Biochemist: The target is inorganic triphosphatase from Morganellaceae: MRQLEIELKLSVRPEAIKRIREKIICFRYTHFSLHKLSNIYFETVDHQLRRWDMGLRIRGCDGRYEMTIKTAGKVIGGLHQRPEYNVEINKPELNLLAFPREIWPKNTNLAHLQSQLTTLFYTDFFREKWIVTYQGSKIEIVLGQGSIYAGARKKPIMEIKLELKKGTLIELLAFAKEFVNIEGLRLANKSKAERGYSLVQHSDYIDTKYFLPHCNWHTMPIEQGLNQLLAYWQHYEECWLDNQPQAKQNLSHLLVLIQAFLVHYSHSIPHFVQASPLKK

The starting design is a 67-residue minibinder: RRRREERRRRARGGNTPEDIPRQLEEALADLQELIEEIMDNDGDISDEDFDDVVFLLFFITRLVLAD

A model of the two together, with the target as the first chain:
């Protein structure tokens, strides 16, 4: 079944969970009990799904299994707008033919692709869910607490997702602003697949899309520059919180890049607004 | 700190199209002020600064895209 997933993802420090729950009950809501979710994520040795910006998993919950693929979409800060396809399955075994053919690039040999897929990492976590009515919109709030496992390596999952089920993106973002003053919430732009890649590859891996530029980056369209800056900051912030040795150095470089960006665009505020694709 | 609270209070305000140019100018000024404060502290970045920088960047990005 095909759906466009529109969600805002935030990482959560443990001390914020109480205040998050207290904030939720200020709205009209329906609460759902905790469920334990187990997920296996799949990839090829040469990272073909990552190159297509896809994430493939099998989820187990209460003896039921679901195969899910998220395909390429938009990710800006913590806001994710990605197509999602879900197929209920009887056994935890991949069957790529069960997905619509259109999601795959032309001329993809699905039998070959499936033969190349192996377990990349897995997750176990508890999911707590609320559905909130906000200004006519229905927003699903999901609190996930658990772990990502890649071999002997393990990292915590502690995140909240605000997913638009009915209504407008504007209402989703307005709802998210209600949580802005809760300390310990942080925008998260990385998928679980990206987090799993990082855990599998250890601290030695540096994704080239996070290499910081040295020239002319601030002359690009403003939304592209802002998206890049946000992605860079969030990446190296996670590195710094993870005690990686070059994280502070890259964050310091990013401060210089942000400052140059602000100087470049501060004298063009009217053009800044007019240059936005959304104004057209 | 009071400046952080003020910046966060401004971020919660106004979501109408008529407010976007003003909110964007304020958010950009807030981000520049924050970066100057961090650089005055020898580039030392606290947890609060992380939250403030990413929030301001996201808010600015949101304003540009909503417009």
């Amino acid at each position: 079944m095909r759906q466009l997933e529109i969600e805002l993802k935030l990482s959560v420090r443990p001390e914020a969970i109480k205040r998050i729950r207290e904030k939720i009950i200020c709205f009209r809501y329906t609460h759902f009990s905790l469920h334990k979710l187990s997920n296996i994520y799949f990839e090829t040795v040469d990272h073909q799904l990552r190159r297509w910006d896809m994430g493939l998993r099998i989820r187990g919950c209460d003896g039921r299994y679901e195969m899910t693929i998220k395909t390429a979409g938009k990710v800006i800060g913590g806001l994710h707008q990605r197509p999602e396809y879900n197929v209920e399955i009887n056994k935890p075994e991949l069957n790529l033919l069960a997905f619509p053919r259109e999601i795959w690039p032309k001329n993809t040999n699905l039998a070959h692709l499936q033969s190349q897929l192996t377990t990349l990492f897995y997750t176990d976590f508890f999911r707590e869910k609320w559905i909130v009515t906000y200004q006519g919109s229905k927003i699903e709030i999901v609190l996930g607490q658990g772990s990502i496992y890649a071999g002997a390596r393990k990292k915590p999952i502690m995140e909240i997702k605000l997913e638009l089920k009915k209504g407008t993106l504007i209402e989703l973002l307005a709802f998210a602003k209600e949580f802005v003053n809760i300390e310990g919430l942080r925008l998260a732009n990385k998928s679980k697949a990206e987090r799993g890649y990082s855990l599998v590859q250890h601290s030695d891996y540096i994704d080239t899309k996070y290499f910081l530029p040295h020239c002319n980056w601030h002359t690009m369209p403003i939304e592209q520059g802002l998206n890049q800056l946000l992605a860079y900051w969030q990446h190296y912030e996670e590195c710094w919180l993870d005690n990686q040795p070059q994280a502070k150095q890259n964050l310091s470089h990013l401060l210089v890049l942000i400052q140059a960006f602000l100087v470049h665009y501060s004298h063009s505020i009217p053009h800044f607004v007019q240059a936005s694709p959304l104004k057209k | 700190r009071r400046r952080r609270e003020e910046r966060r209070r401004r971020a919660r305000g106004g979501n109408t199209p008529e407010d976007i140019p003003r909110q964007l100018e304020e958010a950009l000024a807030d981000l520049q002020e924050l970066i100057e404060e961090i650089m005055d502290n020898d580039g030392d970045i606290s947890d609060e600064d992380f939250d403030d920088v990413v929030f301001l960047l996201f808010f600015i990005t949101r304003l540009v895209l909503a417009d």

What does the site look like?

Structural biologist: It is mostly helical, with some strands and loops. The target offers hydrophobic side chains such as L173, L230, W233 and L255, along with charged ones such as K177, E223 and K248. All structures here are modeled, so every effect on binding is a prediction, not a measurement.

Biochemist: What does the replacement T61L do in the binder's helix 3?

Structural biologist: Predicted affinity stays about level. Leucine adds hydrophobic surface, but neither the start nor this variant can be placed reliably on the target, so there are no contacts to compare. The start remains the working design, on which the next step builds.

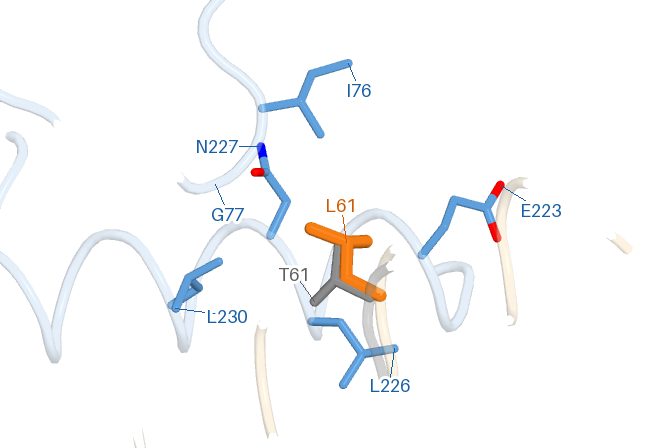
Binder T61L, with the old side chain gray, the new one orange, and target residues including E223, L226 and L230 blue. Here and below, any dashes link polar atoms that lie close in one sampled model; some don't hold up in repeat predictions, and the text doesn't count them.

Biochemist: And V64Y, a turn further along?

Structural biologist: It makes little difference to the prediction. With the larger aromatic side chain, the binder's placement is still uncertain, and V64 stays.

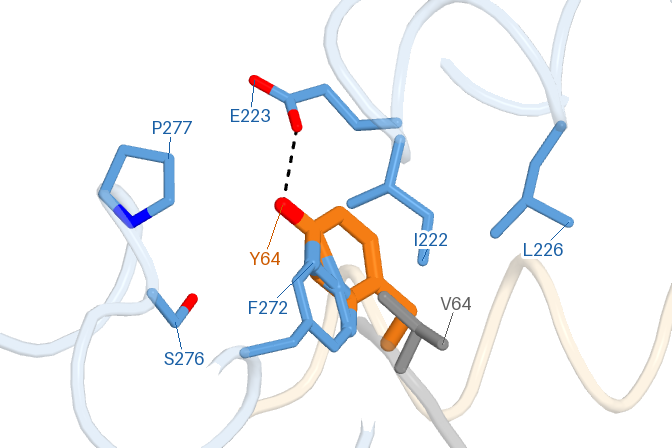
Binder V64Y with target E223, L226 and F272.

Biochemist: What about S46T, in the loop before helix 3?

Structural biologist: That is predicted to be neutral. Threonine adds a methyl group and keeps the hydroxyl, but no dependable binding mode emerges. The working design keeps S46.

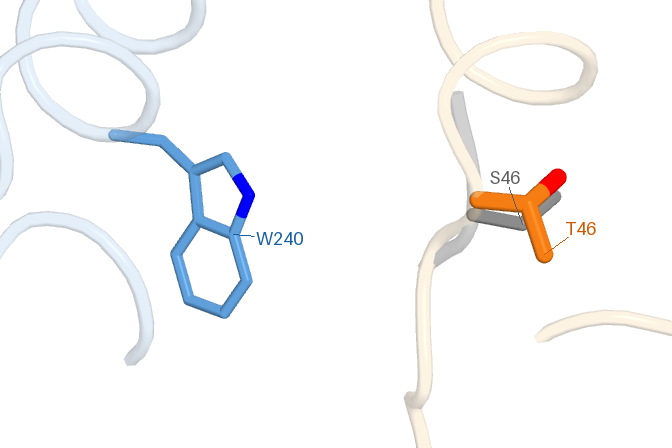
Binder S46T with target W240.

Biochemist: How does E25M fare in helix 2?

Structural biologist: It comes out roughly even in the prediction. Exchanging a negative charge for a flexible hydrophobic chain leaves the docking unresolved, and the replacement is set aside.

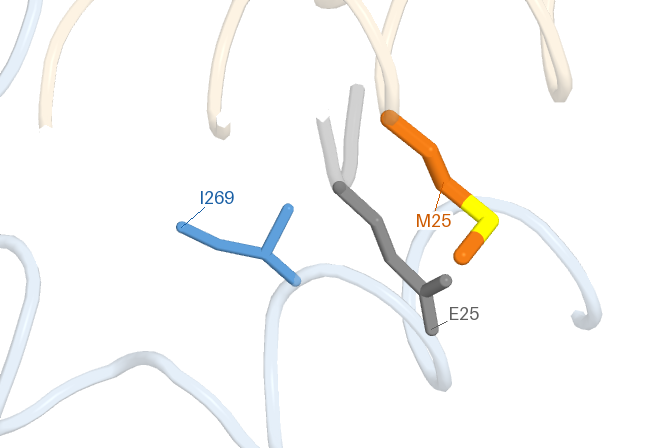
Binder E25M with target I269.

Biochemist: What happens with D67R, at the binder's C-terminus?

Structural biologist: Predicted affinity rises sharply, and D67R enters the working design. The binder now takes a well-defined position, with R67 just grazing target I222 and F272. Such light contact doesn't explain so large a gain. One possibility is that trading a negative side chain for a positive one suits the neighborhood of target E223.

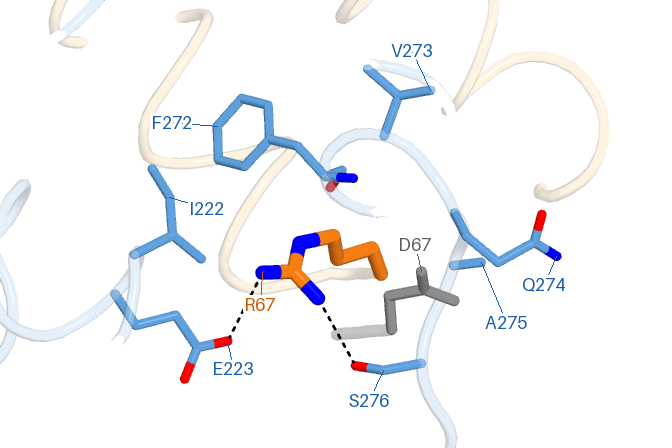
Binder D67R with target I222, E223 and F272.

Biochemist: And I35F, in helix 2?

Structural biologist: It is predicted to be very damaging. Binder I35 nestles against target L255, I258 and Q259, whereas phenylalanine leaves the complex without a reliable arrangement. The rigid ring probably cannot fit where the branched chain does, so I35 stays.

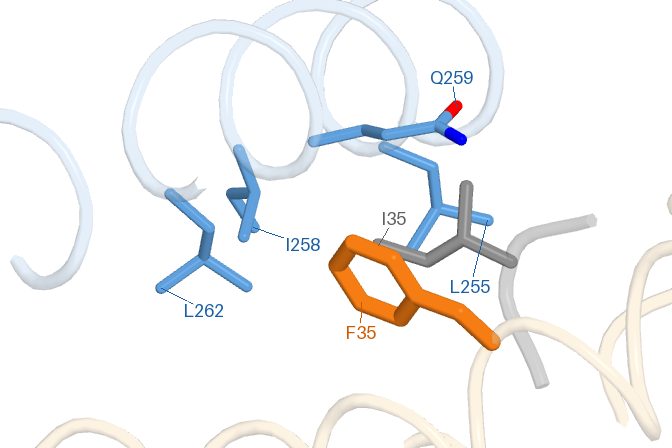
Binder I35F with target L255, I258, Q259 and L262.

Biochemist: What if V53M and V64Y come together in helix 3?

Structural biologist: The pair comes out far behind in the prediction and is dropped. Binder V53 rested on target W233, and binder V64 on target E223 and L226; afterward, the binder's placement becomes uncertain. Crowding is plausible, but either replacement could be responsible. V64Y alone was neutral only in a design with no defined interface to lose.

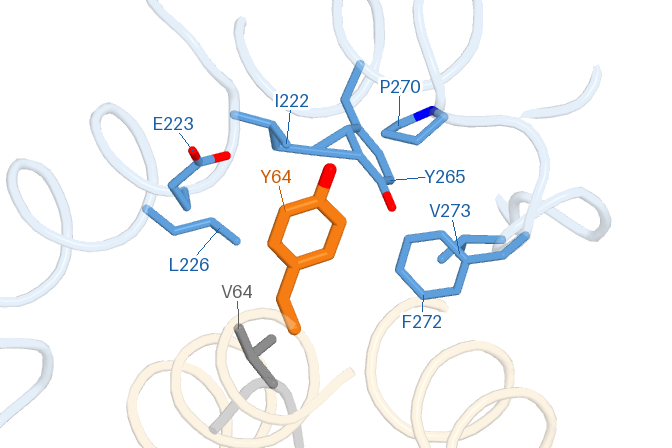
Binder V64Y with target E223, L226 and F272.

Biochemist: How about T61L with R62Y, in the same helix?

Structural biologist: Together they are predicted to be tolerated, with no real gain. Binder position 61 moves from target L187 and L230 to E223 and L226. Binder R62 lay against target L173, A176 and the like-charged K177, hydrogen bonding to the L173 backbone; tyrosine instead meets target L169, I170 and L173.

The whole binder shifts, bringing its D51 near the similarly negative target E237. Its G13 and G14 lose their backbone hydrogen bonds to target K177, and its R8 loses a salt bridge to target E183. These costs may cancel the new packing. Neither replacement is kept.

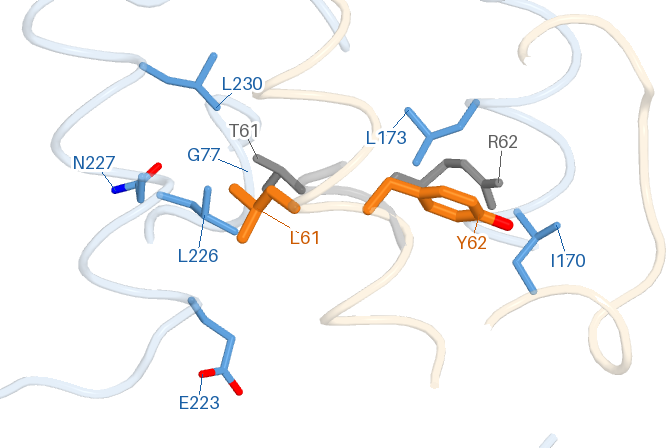
Binder T61L and R62Y, with the old binder laid onto the new pose, beside target I170, L173, E223 and L226.

Biochemist: What does N15L do in the loop after helix 1?

Structural biologist: That variant is predicted to bind more weakly. Binder N15 hydrogen bonds to target K177, which a leucine side chain cannot do; it leans on target A174 instead. The binder shifts, gaining some helix 3 contacts but losing its G14 hydrogen bond to target K177 and its R4 and R8 salt bridges to target E183. Asparagine seems to help position this loop, and it stays.

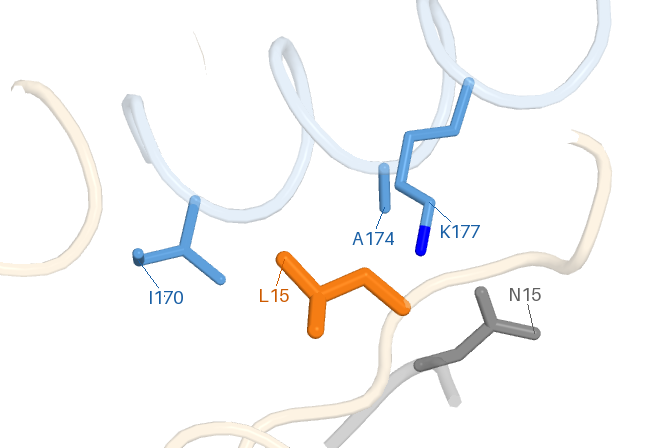
Binder N15L, with the old binder laid onto the new pose, beside target I170, A174 and K177.

Biochemist: And V53L, in helix 3?

Structural biologist: Predicted affinity rises, so V53L joins the working design. Valine touched target W233, while leucine reaches both W233 and L255, probably filling that hydrophobic space better. Other contacts adjust too: binder V54 gains target E237, for instance, while binder F50 leaves target W233.

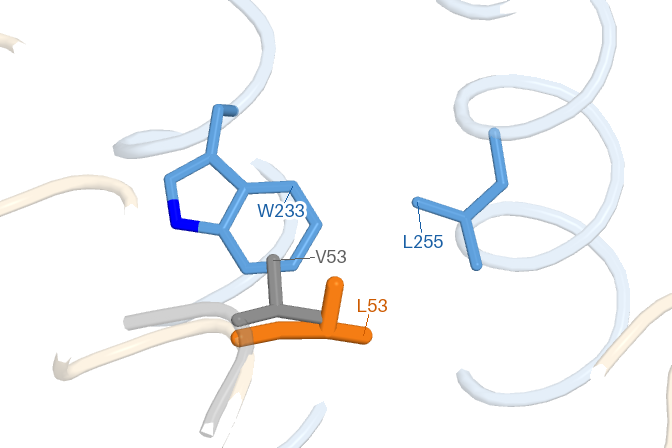
Binder V53L with target W233 and L255.

Biochemist: What comes of P21R in helix 2 with I45F in the following loop?

Structural biologist: This step comes out behind in the prediction. At binder position 21, arginine keeps proline's contact with target V273 but loses Q274. At 45, phenylalanine keeps target L251 and L255 but exchanges W240 for packing and a backbone hydrogen bond with K248. Binder R67 also lets go of target A275 and P277, though polar contacts form elsewhere. The loss can't be assigned to either replacement, and both are discarded.

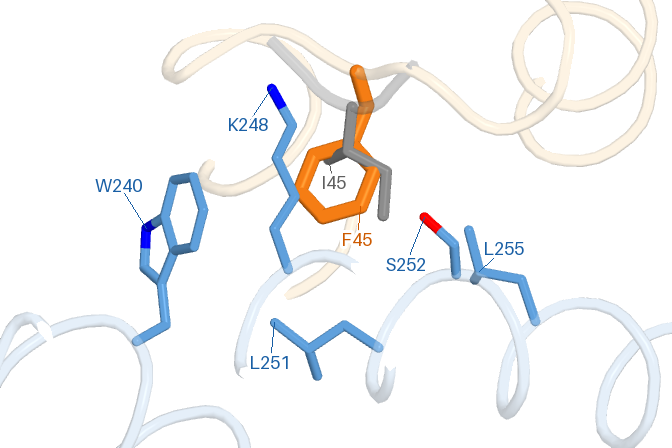
Binder I45F with target W240, K248, L251 and L255.

Biochemist: How does A11F do in helix 1?

Structural biologist: Predicted affinity hardly moves. Either residue hydrogen bonds to target K177 through its backbone, so the ring apparently adds little. Binder F59 gains contact with that lysine without evident benefit, and A11 stays.

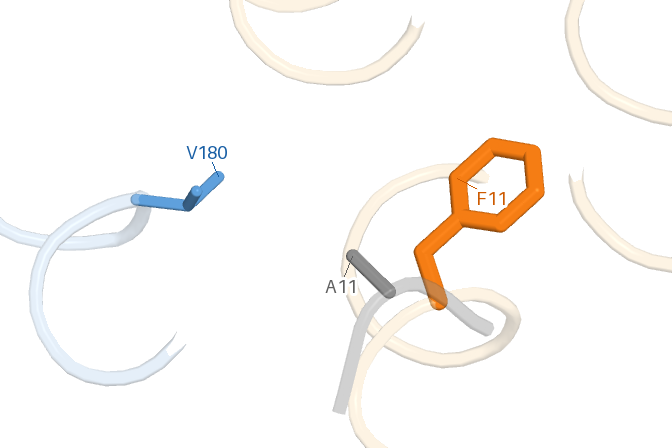
Binder A11F with target V180.

Biochemist: And L31Y, in helix 2?

Structural biologist: Predicted affinity falls steeply. Binder L31 only brushes target I258 and L262, yet with tyrosine there is no trustworthy docking. Light contact need not mean spare room: the ring may be too bulky, or its hydroxyl ill suited to hydrophobic neighbors. L31 is retained.

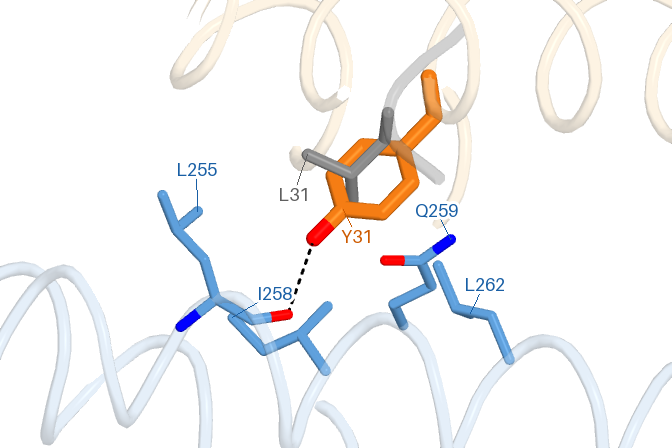
Binder L31Y with target L255, I258, Q259 and L262.

Biochemist: What about P21A in helix 2 together with R62L in helix 3?

Structural biologist: This design is predicted to bind much more tightly, and both replacements are carried forward. Binder A21 touches target V273 and Q274, as proline did. Binder L62 gives up arginine's packing and hydrogen bond with target L173, but stays against A176 and K177 without bringing a positive charge to the lysine. Elsewhere, binder R8 gains target N181 and binder N15 gains target A174, while a few contacts lapse, including binder A11's hydrogen bond.

Relief of charge repulsion is a plausible reason, but it would not be sufficient in every setting, since the pair containing R62Y also removed that charge and gained nothing. Leucine's shape or alanine's freer backbone may matter, and this step doesn't separate them.

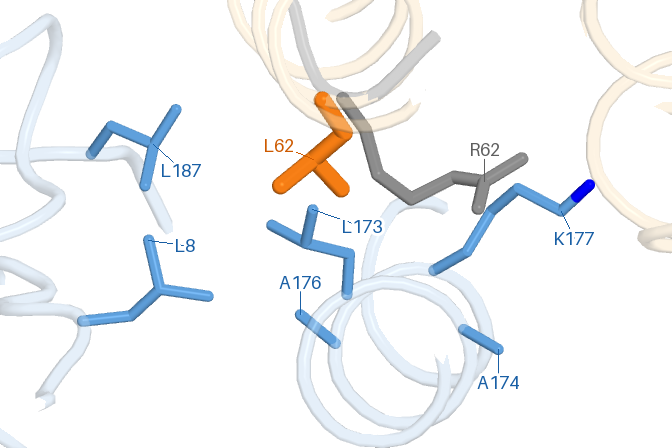
Binder R62L with target L173, A176 and K177.

Biochemist: What does N15Q do in the loop after helix 1?

Structural biologist: It is predicted to be damaging. Glutamine still touches target A174, but its hydrogen bond goes to target Q135 instead of K177. Leucine also lost the K177 bond here, which suggests that both asparagine's polarity and its length count. The binder keeps N15.

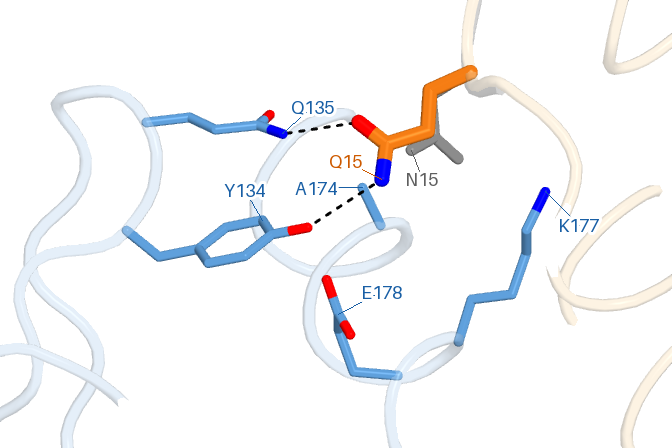
Binder N15Q with target Q135, A174 and K177.

Biochemist: And L57Y, in helix 3?

Structural biologist: The prediction is about even. Tyrosine keeps leucine's contacts with target L230, W233 and Q234 and adds L187. Meanwhile, binder E25 gains target P270 and binder L56 loses target W233. There seems to be room for a ring but no reward, so L57 stays.

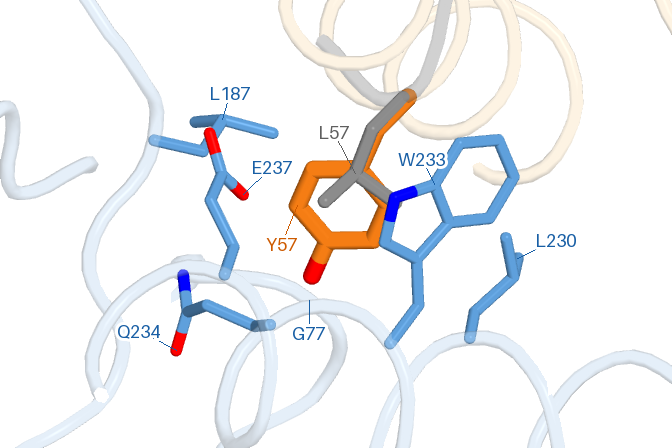
Binder L57Y with target L187, L230, W233 and Q234.

Biochemist: Which design ranks highest overall?

Structural biologist: The one carrying P21A, V53L, R62L and D67R, which comes out far ahead of the start in the prediction and has a confidently modeled interface.

Its sequence is: RRRREERRRRARGGNTPEDIARQLEEALADLQELIEEIMDNDGDISDEDFDDLVFLLFFITLLVLAR

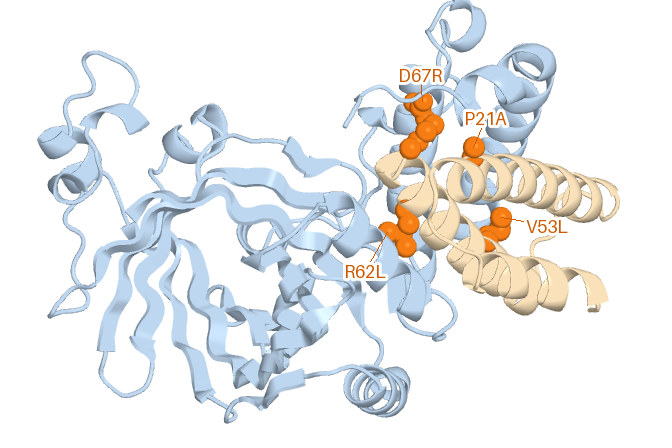
The whole final complex, with the target pale blue, the binder pale orange, and the side chains from P21A, V53L, R62L and D67R as orange spheres.

Biochemist: So what does this target want from a binder?

Structural biologist: The predictions favor a closely fitted hydrophobic face on helices 2 and 3. Aliphatic side chains at binder L31, I35 and L53 cover the patch around target W233, L255 and L262, with leucine preferred over valine at 53. Binder I45 and F50 meet target W240 and L251, while binder F58 and L65 reach the target's strands, though their roles are inferred from contacts. Binder position 57 accepts leucine or tyrosine.

Around that face, the predictions favor matched polar groups. Target K177 takes hydrogen bonds from binder N15, Q23 and the backbone of G13 and G14. The best design puts an uncharged leucine beside it at 62, together with alanine at 21. Arginine is favored at binder position 67, where it forms a salt bridge with target E223 in the final model, much as binder D44 does with target K248.

The predictions argue against tyrosine at binder position 31, phenylalanine at 35, aspartate at 67, and replacements at 15 that give up the bond to target K177. They also disfavor V53M with V64Y, and P21R with I45F, though only as pairs.